The target is a bacterial NADPH-dependent FMN reductase-like domain-containing protein: MTLKLQTIICSTRPGRVGPSIAKWFNEFANADGRFESELVDLAEFELPIYNEPNHPRLQKYEHDHTKAWSKSVDAADAYVYVIPEYNYCPPPSFTNALDYVYTEWNYKPCGFVSYGGVSGGLRSAQLAKQLVTTLKMMPMMEGVMVQMPWNLLDENKVFQASEHHEGSGKAMLEELEKWARALQSIRGKG

The starting design is a 64-residue minibinder: RLSDAEFQELLAYFRQRLPAVVRRYGIDRWPEAEQARFIAANAEAAASFLSEVLSPEQIREILS

Modelled complex:
């Protein structure tokens, strides 16, 4: 049975580099073959700052943007968040997207392709790992760190992954598959 | 709801894997204190999921 992965572009600002990095990872994951991966751009959901009146565990969503996001999140068995580091932290768009739904995340693993300057976005990813556990998600210890991504674009602005990035990505996908299958077997039982 | 012994098994499982994770990320040359903070944060996030979400039986099944 084919596992569904979403490679999620978590930045939303104009001029972001995230889409290029996420496009690479989505293609890499599909070529790897453990998952069928869909590229999901958070910006396209146009989520305002959290505006649902009901707690998301109730799944009583008022807004069409929430219903669309819920449907997208619910469809996946695992997630890879392509995430920048803004002032040490994940971007506010990421935190906002996590807040909108609850049960749709439950019992699913996730991994991170982080990027930024010298830290490679690792501080952002580490904070994000704490956040997702409150949603009953298992974050992978393995992940991809991209330092200085603006130096890794070719003349067409296409991200050029290194062998190191590919090795890290493969290790992350191997762990993601193990956890996705294990958690799928218990999803909905408790 | 894990027993103390079960929680220690979880920590041992993740502790065995952490050196490879540090090297895979390429942070093995960072100051030792920064490496330790990275290791602690990763282990804590994973252990929190396992200890708060899964039963001991489910953990054994997954780790077997």
């Amino acid at each position: 049975m084919t596992l569904k992965l979403q490679t999620i572009i978590c930045s939303t600002r104009p001029g972001r580099v995230g889409p290029s990095i996420a496009k690479w990872f989505n293609e890499f994951a599909n070529a790897d073959g453990r998952f069928e991966s869909e590229l999901v751009d958070l910006a396209e959901f146009e989520l305002p700052i959290y505006n649902e009146p009901n707690h998301p565990r109730l799944q009583k969503y008022e807004h069409d943007h929430t219903k669309a996001w819920s449907k997208s999140v619910d469809a996946a068995d695992a997630y890879v968040y392509v995430i920048p580091e803004y002032n040490y932290c994940p971007p506010p768009s990421f935190t906002n997207a996590l807040d909108y739904v609850y049960t749709e995340w439950n019992y699913k693993p996730c991994g991170f392709v982080s990027y930024g300057g010298v830290s490679g976005g690792l501080r952002s990813a580490q904070l994000a790992k704490q956040l997702v556990t409150t949603l009953k998600m298992m974050p992978m210890m393995e992940g991809v760190m991209v330092q200085m991504p603006w130096n890794l674009l070719d003349e067409n602005k296409v991200f050029q992954a290194s062998e190191h990035h590919e090795g890290s990505g493969k290790a992350m996908l191997e762990e993601l598959e193990k956890w996705a299958r294990a958690l799928q077997s218990i999803r909905g039982k408790g | 709801r894990l027993s103390d012994a079960e929680f220690q098994e979880l920590l041992a499982y993740f502790r065995q894997r952490l050196p490879a994770v540090v090297r895979r990320y390429g942070i093995d040359r960072w100051p030792e204190a920064e490496q330790a903070r990275f290791i602690a944060a990763n282990a804590e996030a994973a252990a929190s999921f396992l200890s708060e979400v899964l039963s001991p039986e489910q953990i054994r099944e997954i780790l077997s």

The target site combines a hydrophobic surface (Leu122, Met138, Met141, Met145, Trp179) with polar residues, including Gln126, Lys129, Glu142 and Glu175. The binder meets it with three helices and their connecting loops. All structures and binding outcomes here are computational predictions, not experimental measurements. Each candidate is compared with the best design so far, called the parent sequence, and all substitutions are in the binder.

What is the expected effect of p.Ala41Glu on binding?

Result: It is expected to enhance binding greatly. In helix 2, Ala41 only grazes target Gln126 and Gln130. Glu41 packs against and hydrogen-bonds to the first and makes a backbone hydrogen bond with the second. The longer polar side chain's contacts apparently outweigh hydrogen bonds lost at binder Arg24 and Tyr25. The substitution is carried forward.

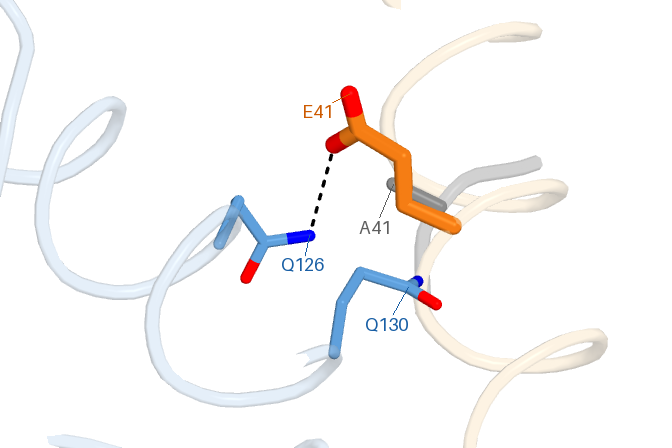
The p.Ala41Glu substitution beside target Gln126 and Gln130, with the old side chain gray, the new one orange and target residues blue. Dashes in these pictures mark polar contacts in a single prediction; the text counts only contacts that most of the models share.

What affinity change is expected for p.Arg17Pro with p.Glu44Gln?

Result: A predicted increase. In helix 1, Pro17 gives up arginine's salt bridges to target Glu142 and Glu175, while Gln44 in helix 2 finds no lasting partner. These changes do not explain the gain, though new backbone hydrogen bonds from binder Arg24 and Tyr25 to target His164 may contribute. Both substitutions enter the parent sequence.

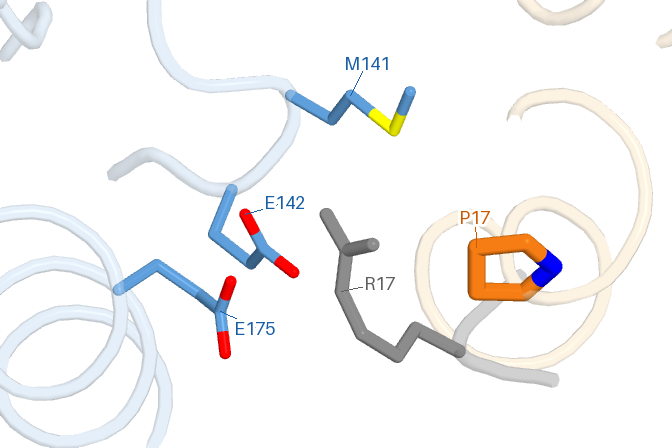
The p.Arg17Pro substitution with target Met141, Glu142 and Glu175.

In what direction, if any, would p.Ala46Phe with p.Leu50Phe move binding?

Result: Sharply downward, by prediction. In helix 2 of the parent sequence, both residues rest against target Met138, and Leu50 also meets target Trp179. The candidate cannot be placed reliably. Two aromatic rings a turn apart may crowd this patch, and the pair is dropped.

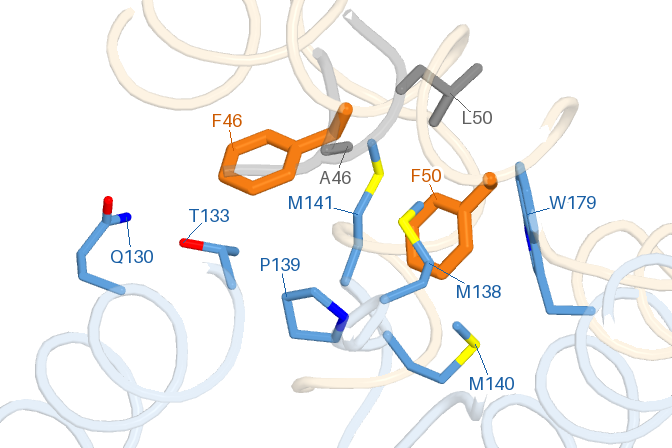
The p.Ala46Phe and p.Leu50Phe substitutions laid onto the parent's pose, near target Met138 and Trp179.

What would you expect if p.Asn42Glu were applied to the binder?

Result: Expect much weaker binding. Asn42 in helix 2 hydrogen-bonds to target Lys129 and lies against target Met141. Glu42 forms a salt bridge with that lysine and a hydrogen bond to target Gln126, but leaves the methionine, and binder Arg24 and Tyr25 lose contacts. In this background, those losses may outweigh the charge pairing. The parent sequence stands.

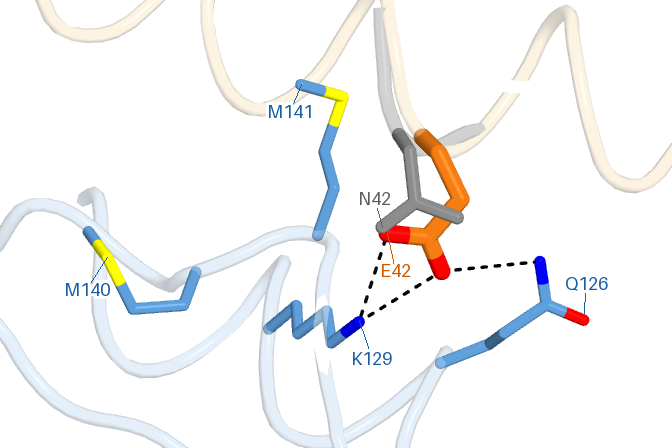
The p.Asn42Glu substitution with target Gln126, Lys129 and Met141.

Is a candidate with p.Asn42Asp and p.Ala45Asp predicted to bind better or worse than the parent sequence?

Result: Far worse, with no dependable modeled complex. The pair replaces Asn42, a partner of target Lys129, and Ala45, which sits lightly against target Thr133 and Pro139. Neighboring carboxylates on helix 2 may repel each other or be costly to bury. Neither is kept.

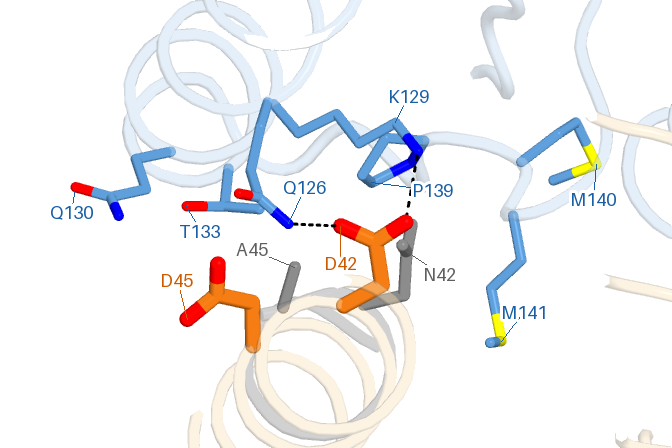
The p.Asn42Asp and p.Ala45Asp substitutions with target Lys129, Thr133 and Pro139.

How are p.Arg23Asp and p.Tyr25Gly together expected to affect binding?

Result: They are expected to diminish it greatly, and are set aside. In helix 1, Arg23 only brushes target His164, but Tyr25 lies against target Leu122 and Met145 and hydrogen-bonds to the backbone of target Gly143. Losing that ring plausibly explains why no convincing complex emerges, although the substitutions are not tried separately.

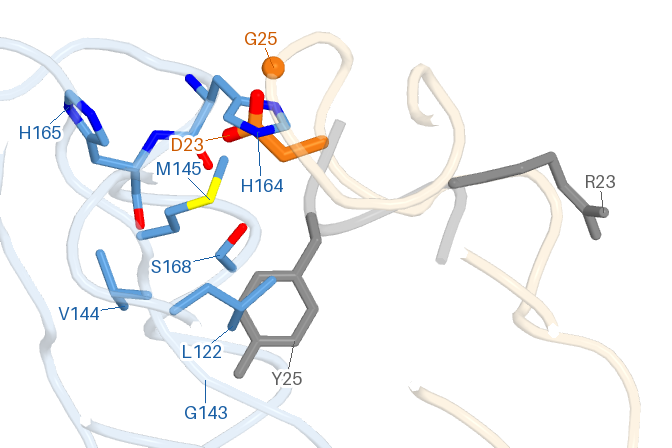
The p.Tyr25Gly and p.Arg23Asp substitutions laid onto the parent's pose, near target Leu122, Gly143 and His164.

What is the expected affinity change for p.Leu50Phe alone?

Result: A predicted decrease. Leu50 touches target Met138 and Trp179, whereas Phe50 keeps only the tryptophan, with which binder Phe14 loses contact. The rigid ring seems to fit this space less well, so leucine stays.

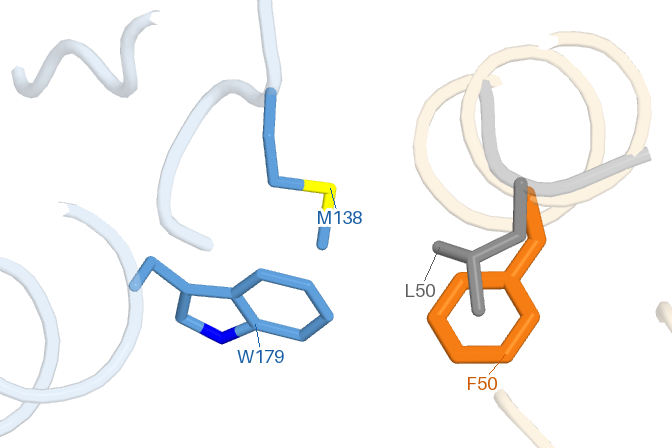
The p.Leu50Phe substitution with target Met138 and Trp179.

Which way, if at all, would p.Val21His move binding?

Result: Steeply downward in the prediction. Val21 in helix 1 nestles against target Met141 and Glu142, and with histidine the binder's placement becomes uncertain. A larger, polar ring probably does not suit so close a fit. Valine is retained.

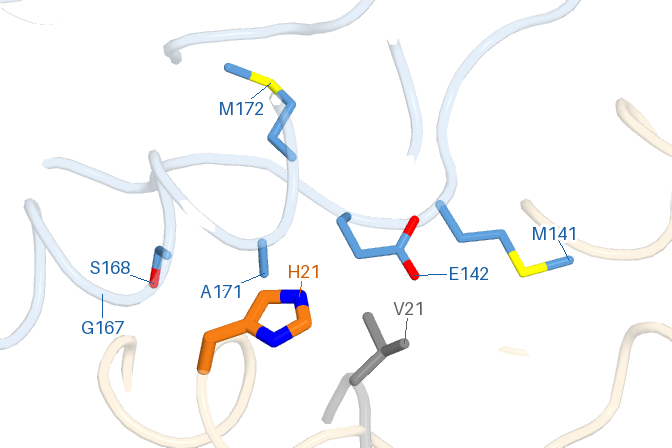
The p.Val21His substitution laid onto the parent's pose, near target Met141 and Glu142.

What would you expect from applying p.Tyr25Gln?

Result: Expect much weaker binding. Gln25 still reaches target Leu122 but loses tyrosine's contacts with target Glu142, Gly143, Met145 and His164. New hydrogen bonds elsewhere apparently fail to compensate. This single substitution suggests that the position needs tyrosine's broad ring and far-reaching hydroxyl, and Tyr25 stays.

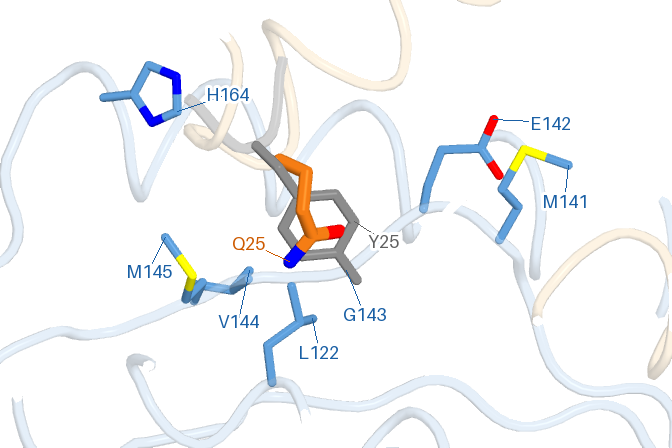
The p.Tyr25Gln substitution with target Leu122, Gly143 and Met145.

Is the p.Leu63Tyr candidate predicted to bind better or worse than the parent sequence?

Result: Far worse; modeled binding drops. Leu63 in helix 3 leans on target Trp179, while Tyr63 holds no consistent contact. The bulkier, more polar side chain may be unable to occupy the same space, and it is not adopted.

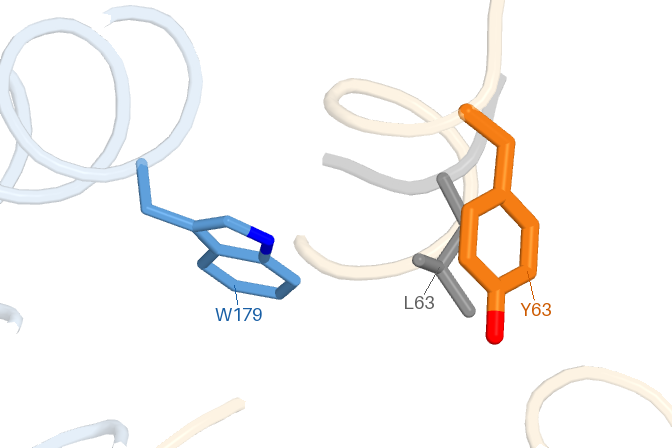
The p.Leu63Tyr substitution with target Trp179.

What is the expected effect of combining p.Phe38Ile, p.Asn42Lys, p.Ala46Lys and p.Leu54Val?

Result: Binding is expected to fall greatly, and no reliable placement is found. In the parent sequence, Phe38 in helix 2 covers target Leu122 and Gln126, while loop residue Leu54 is peripheral. The lysines would put positive charge near target Lys129 and hydrophobic Met138, a plausible penalty, but no single substitution can be blamed. All are discarded.

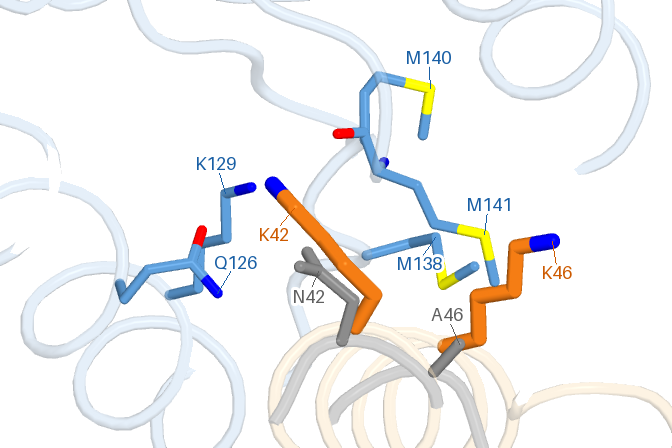
The p.Asn42Lys and p.Ala46Lys substitutions laid onto the parent's pose, near target Lys129 and Met138.

What affinity change is expected for p.Ala45Glu with p.Val53Phe?

Result: A large predicted decrease. Ala45 skims the surface around target Thr133, and loop residue Val53 sits against target Tyr107 and Lys136. Enlarging both may prevent close approach, though the modeled complex is too uncertain to show this. The parent sequence is unchanged.

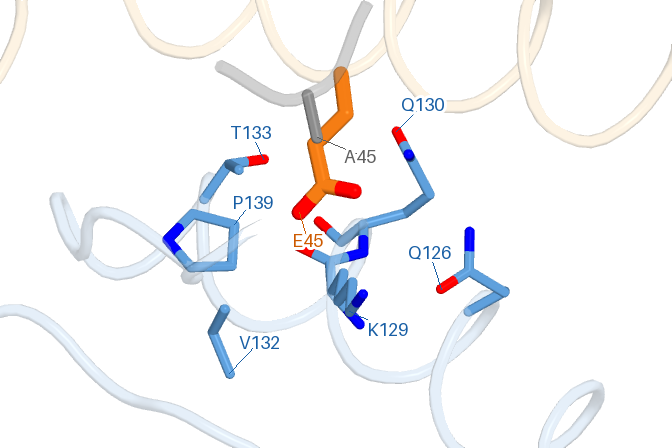
The p.Ala45Glu substitution laid onto the parent's pose, near target Lys129, Thr133 and Pro139.

In what direction, if any, would p.Phe14Val with p.Tyr25Thr move binding?

Result: Downward, by prediction. Phe14 in helix 1 spans target Met138, Met141 and Trp179, whereas Val14 scarcely reaches target Met141. Thr25 retains only target Leu122. Shrinking both aromatic residues probably leaves hydrophobic surface uncovered, and neither change is kept.

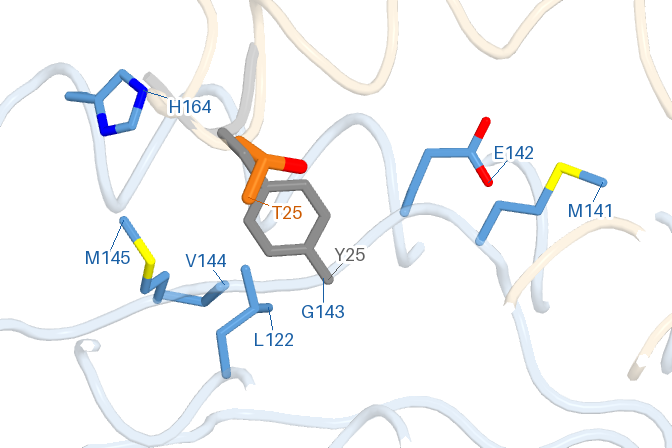
The p.Tyr25Thr substitution with target Leu122, Gly143 and Met145.

What would you expect if p.Arg23Thr and p.Gly26Glu were applied together?

Result: Expect much weaker binding. Both original residues make only glancing contact with target His164, and the candidate has no trustworthy bound arrangement, so contacts offer little explanation. Gly26 may allow a turn after helix 1 that glutamate disfavors. The pair is dropped.

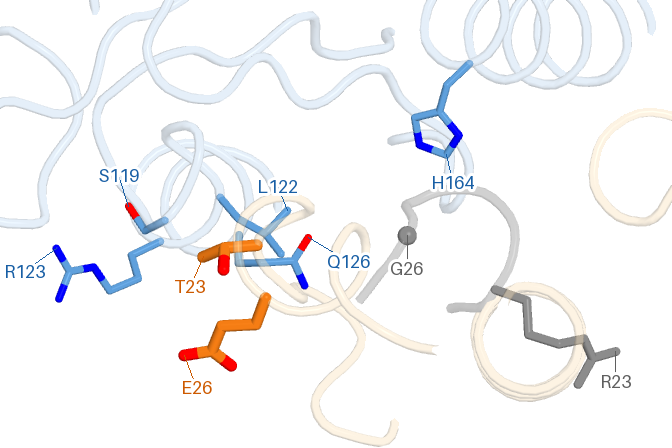
The p.Gly26Glu and p.Arg23Thr substitutions laid onto the parent's pose, near target Leu122 and His164.

Is a candidate with p.Glu41Met and p.Ala45Thr predicted to bind better or worse than the parent sequence?

Result: Far worse in the model. Met41 touches target Gln126 but lacks glutamate's hydrogen bonds to target Gln126 and Gln130. Thr45 adds packing against target Lys129 and Pro139. The lost polar bonds, the added bulk or both may be responsible, and neither substitution is retained.

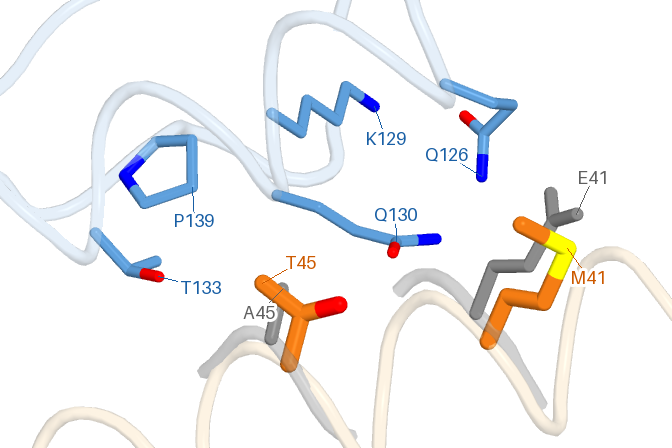
The p.Ala45Thr and p.Glu41Met substitutions with target Gln126, Lys129, Gln130 and Pro139.

What is the expected effect of combining p.Pro17Arg, p.Asn42Glu, p.Ala46Phe and p.Leu54Ala?

Result: They are expected to enhance binding, and all are carried forward. Restored Arg17 forms salt bridges with target Glu142 and Glu175, and binder Tyr13 gains hydrogen bonds to target Glu175 and Lys178. Glu42 pairs with target Lys129 and Gln126, this time keeping contact with target Met141. Phe46, like alanine, rests on target Met138, while Ala54 has no persistent contact and binder Phe14 loses some packing. Glu42 and Phe46 both appear in poorer candidates above, so their value seems to depend on context, and no single substitution earns the credit.

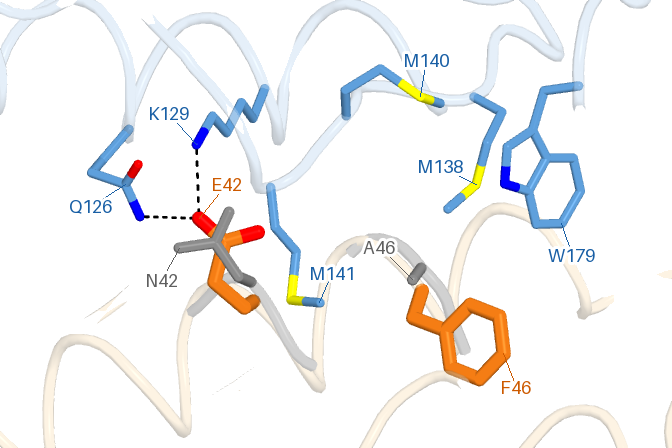
The p.Asn42Glu and p.Ala46Phe substitutions with target Gln126, Lys129, Met138 and Met141.

This candidate is the best overall, with a confidently modeled interface and far better predicted binding than the start. It carries p.Ala41Glu, p.Asn42Glu, p.Glu44Gln, p.Ala46Phe and p.Leu54Ala: RLSDAEFQELLAYFRQRLPAVVRRYGIDRWPEAEQARFIAEEAQAFASFLSEVASPEQIREILS

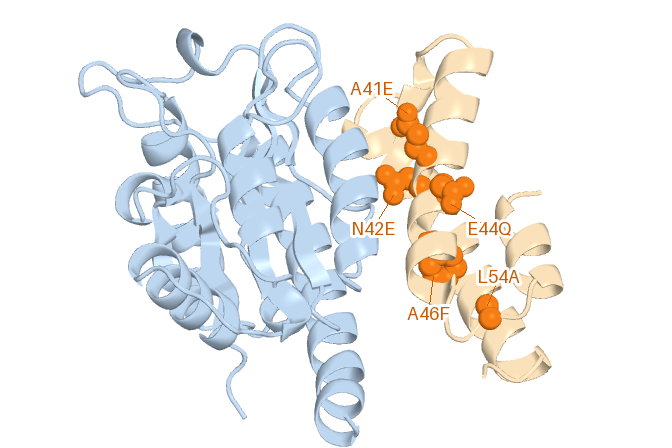
The whole final complex, with the target pale blue, the binder pale orange and side chains that differ from the start as orange spheres.

The predictions favor a binder that covers the target's hydrophobic surface with closely fitted side chains. Binder Phe14, Leu18 and a compact Val21 gather on target Met141, while binder Phe46 and Phe49 cover target Met138. Binder position 25 favors tyrosine, whose ring meets target Leu122 and Met145 while its hydroxyl can reach the target backbone. Leucine is preferred to the aromatic residues tried at binder positions 50 and 63.

Around this core, the predictions favor complementary polar groups, most clearly binder Glu41 facing target Gln126 and Gln130. The best combination also sets binder Arg17 against target Glu142 and Glu175, and binder Glu42 against target Lys129, although Glu42 introduced alone is strongly disfavored. The models discourage trimming binder Tyr25 or placing histidine at position 21. With less certainty, because these changes come in groups, they also discourage enlarging binder Ala45, replacing Gly26 or putting lysines at positions 42 and 46.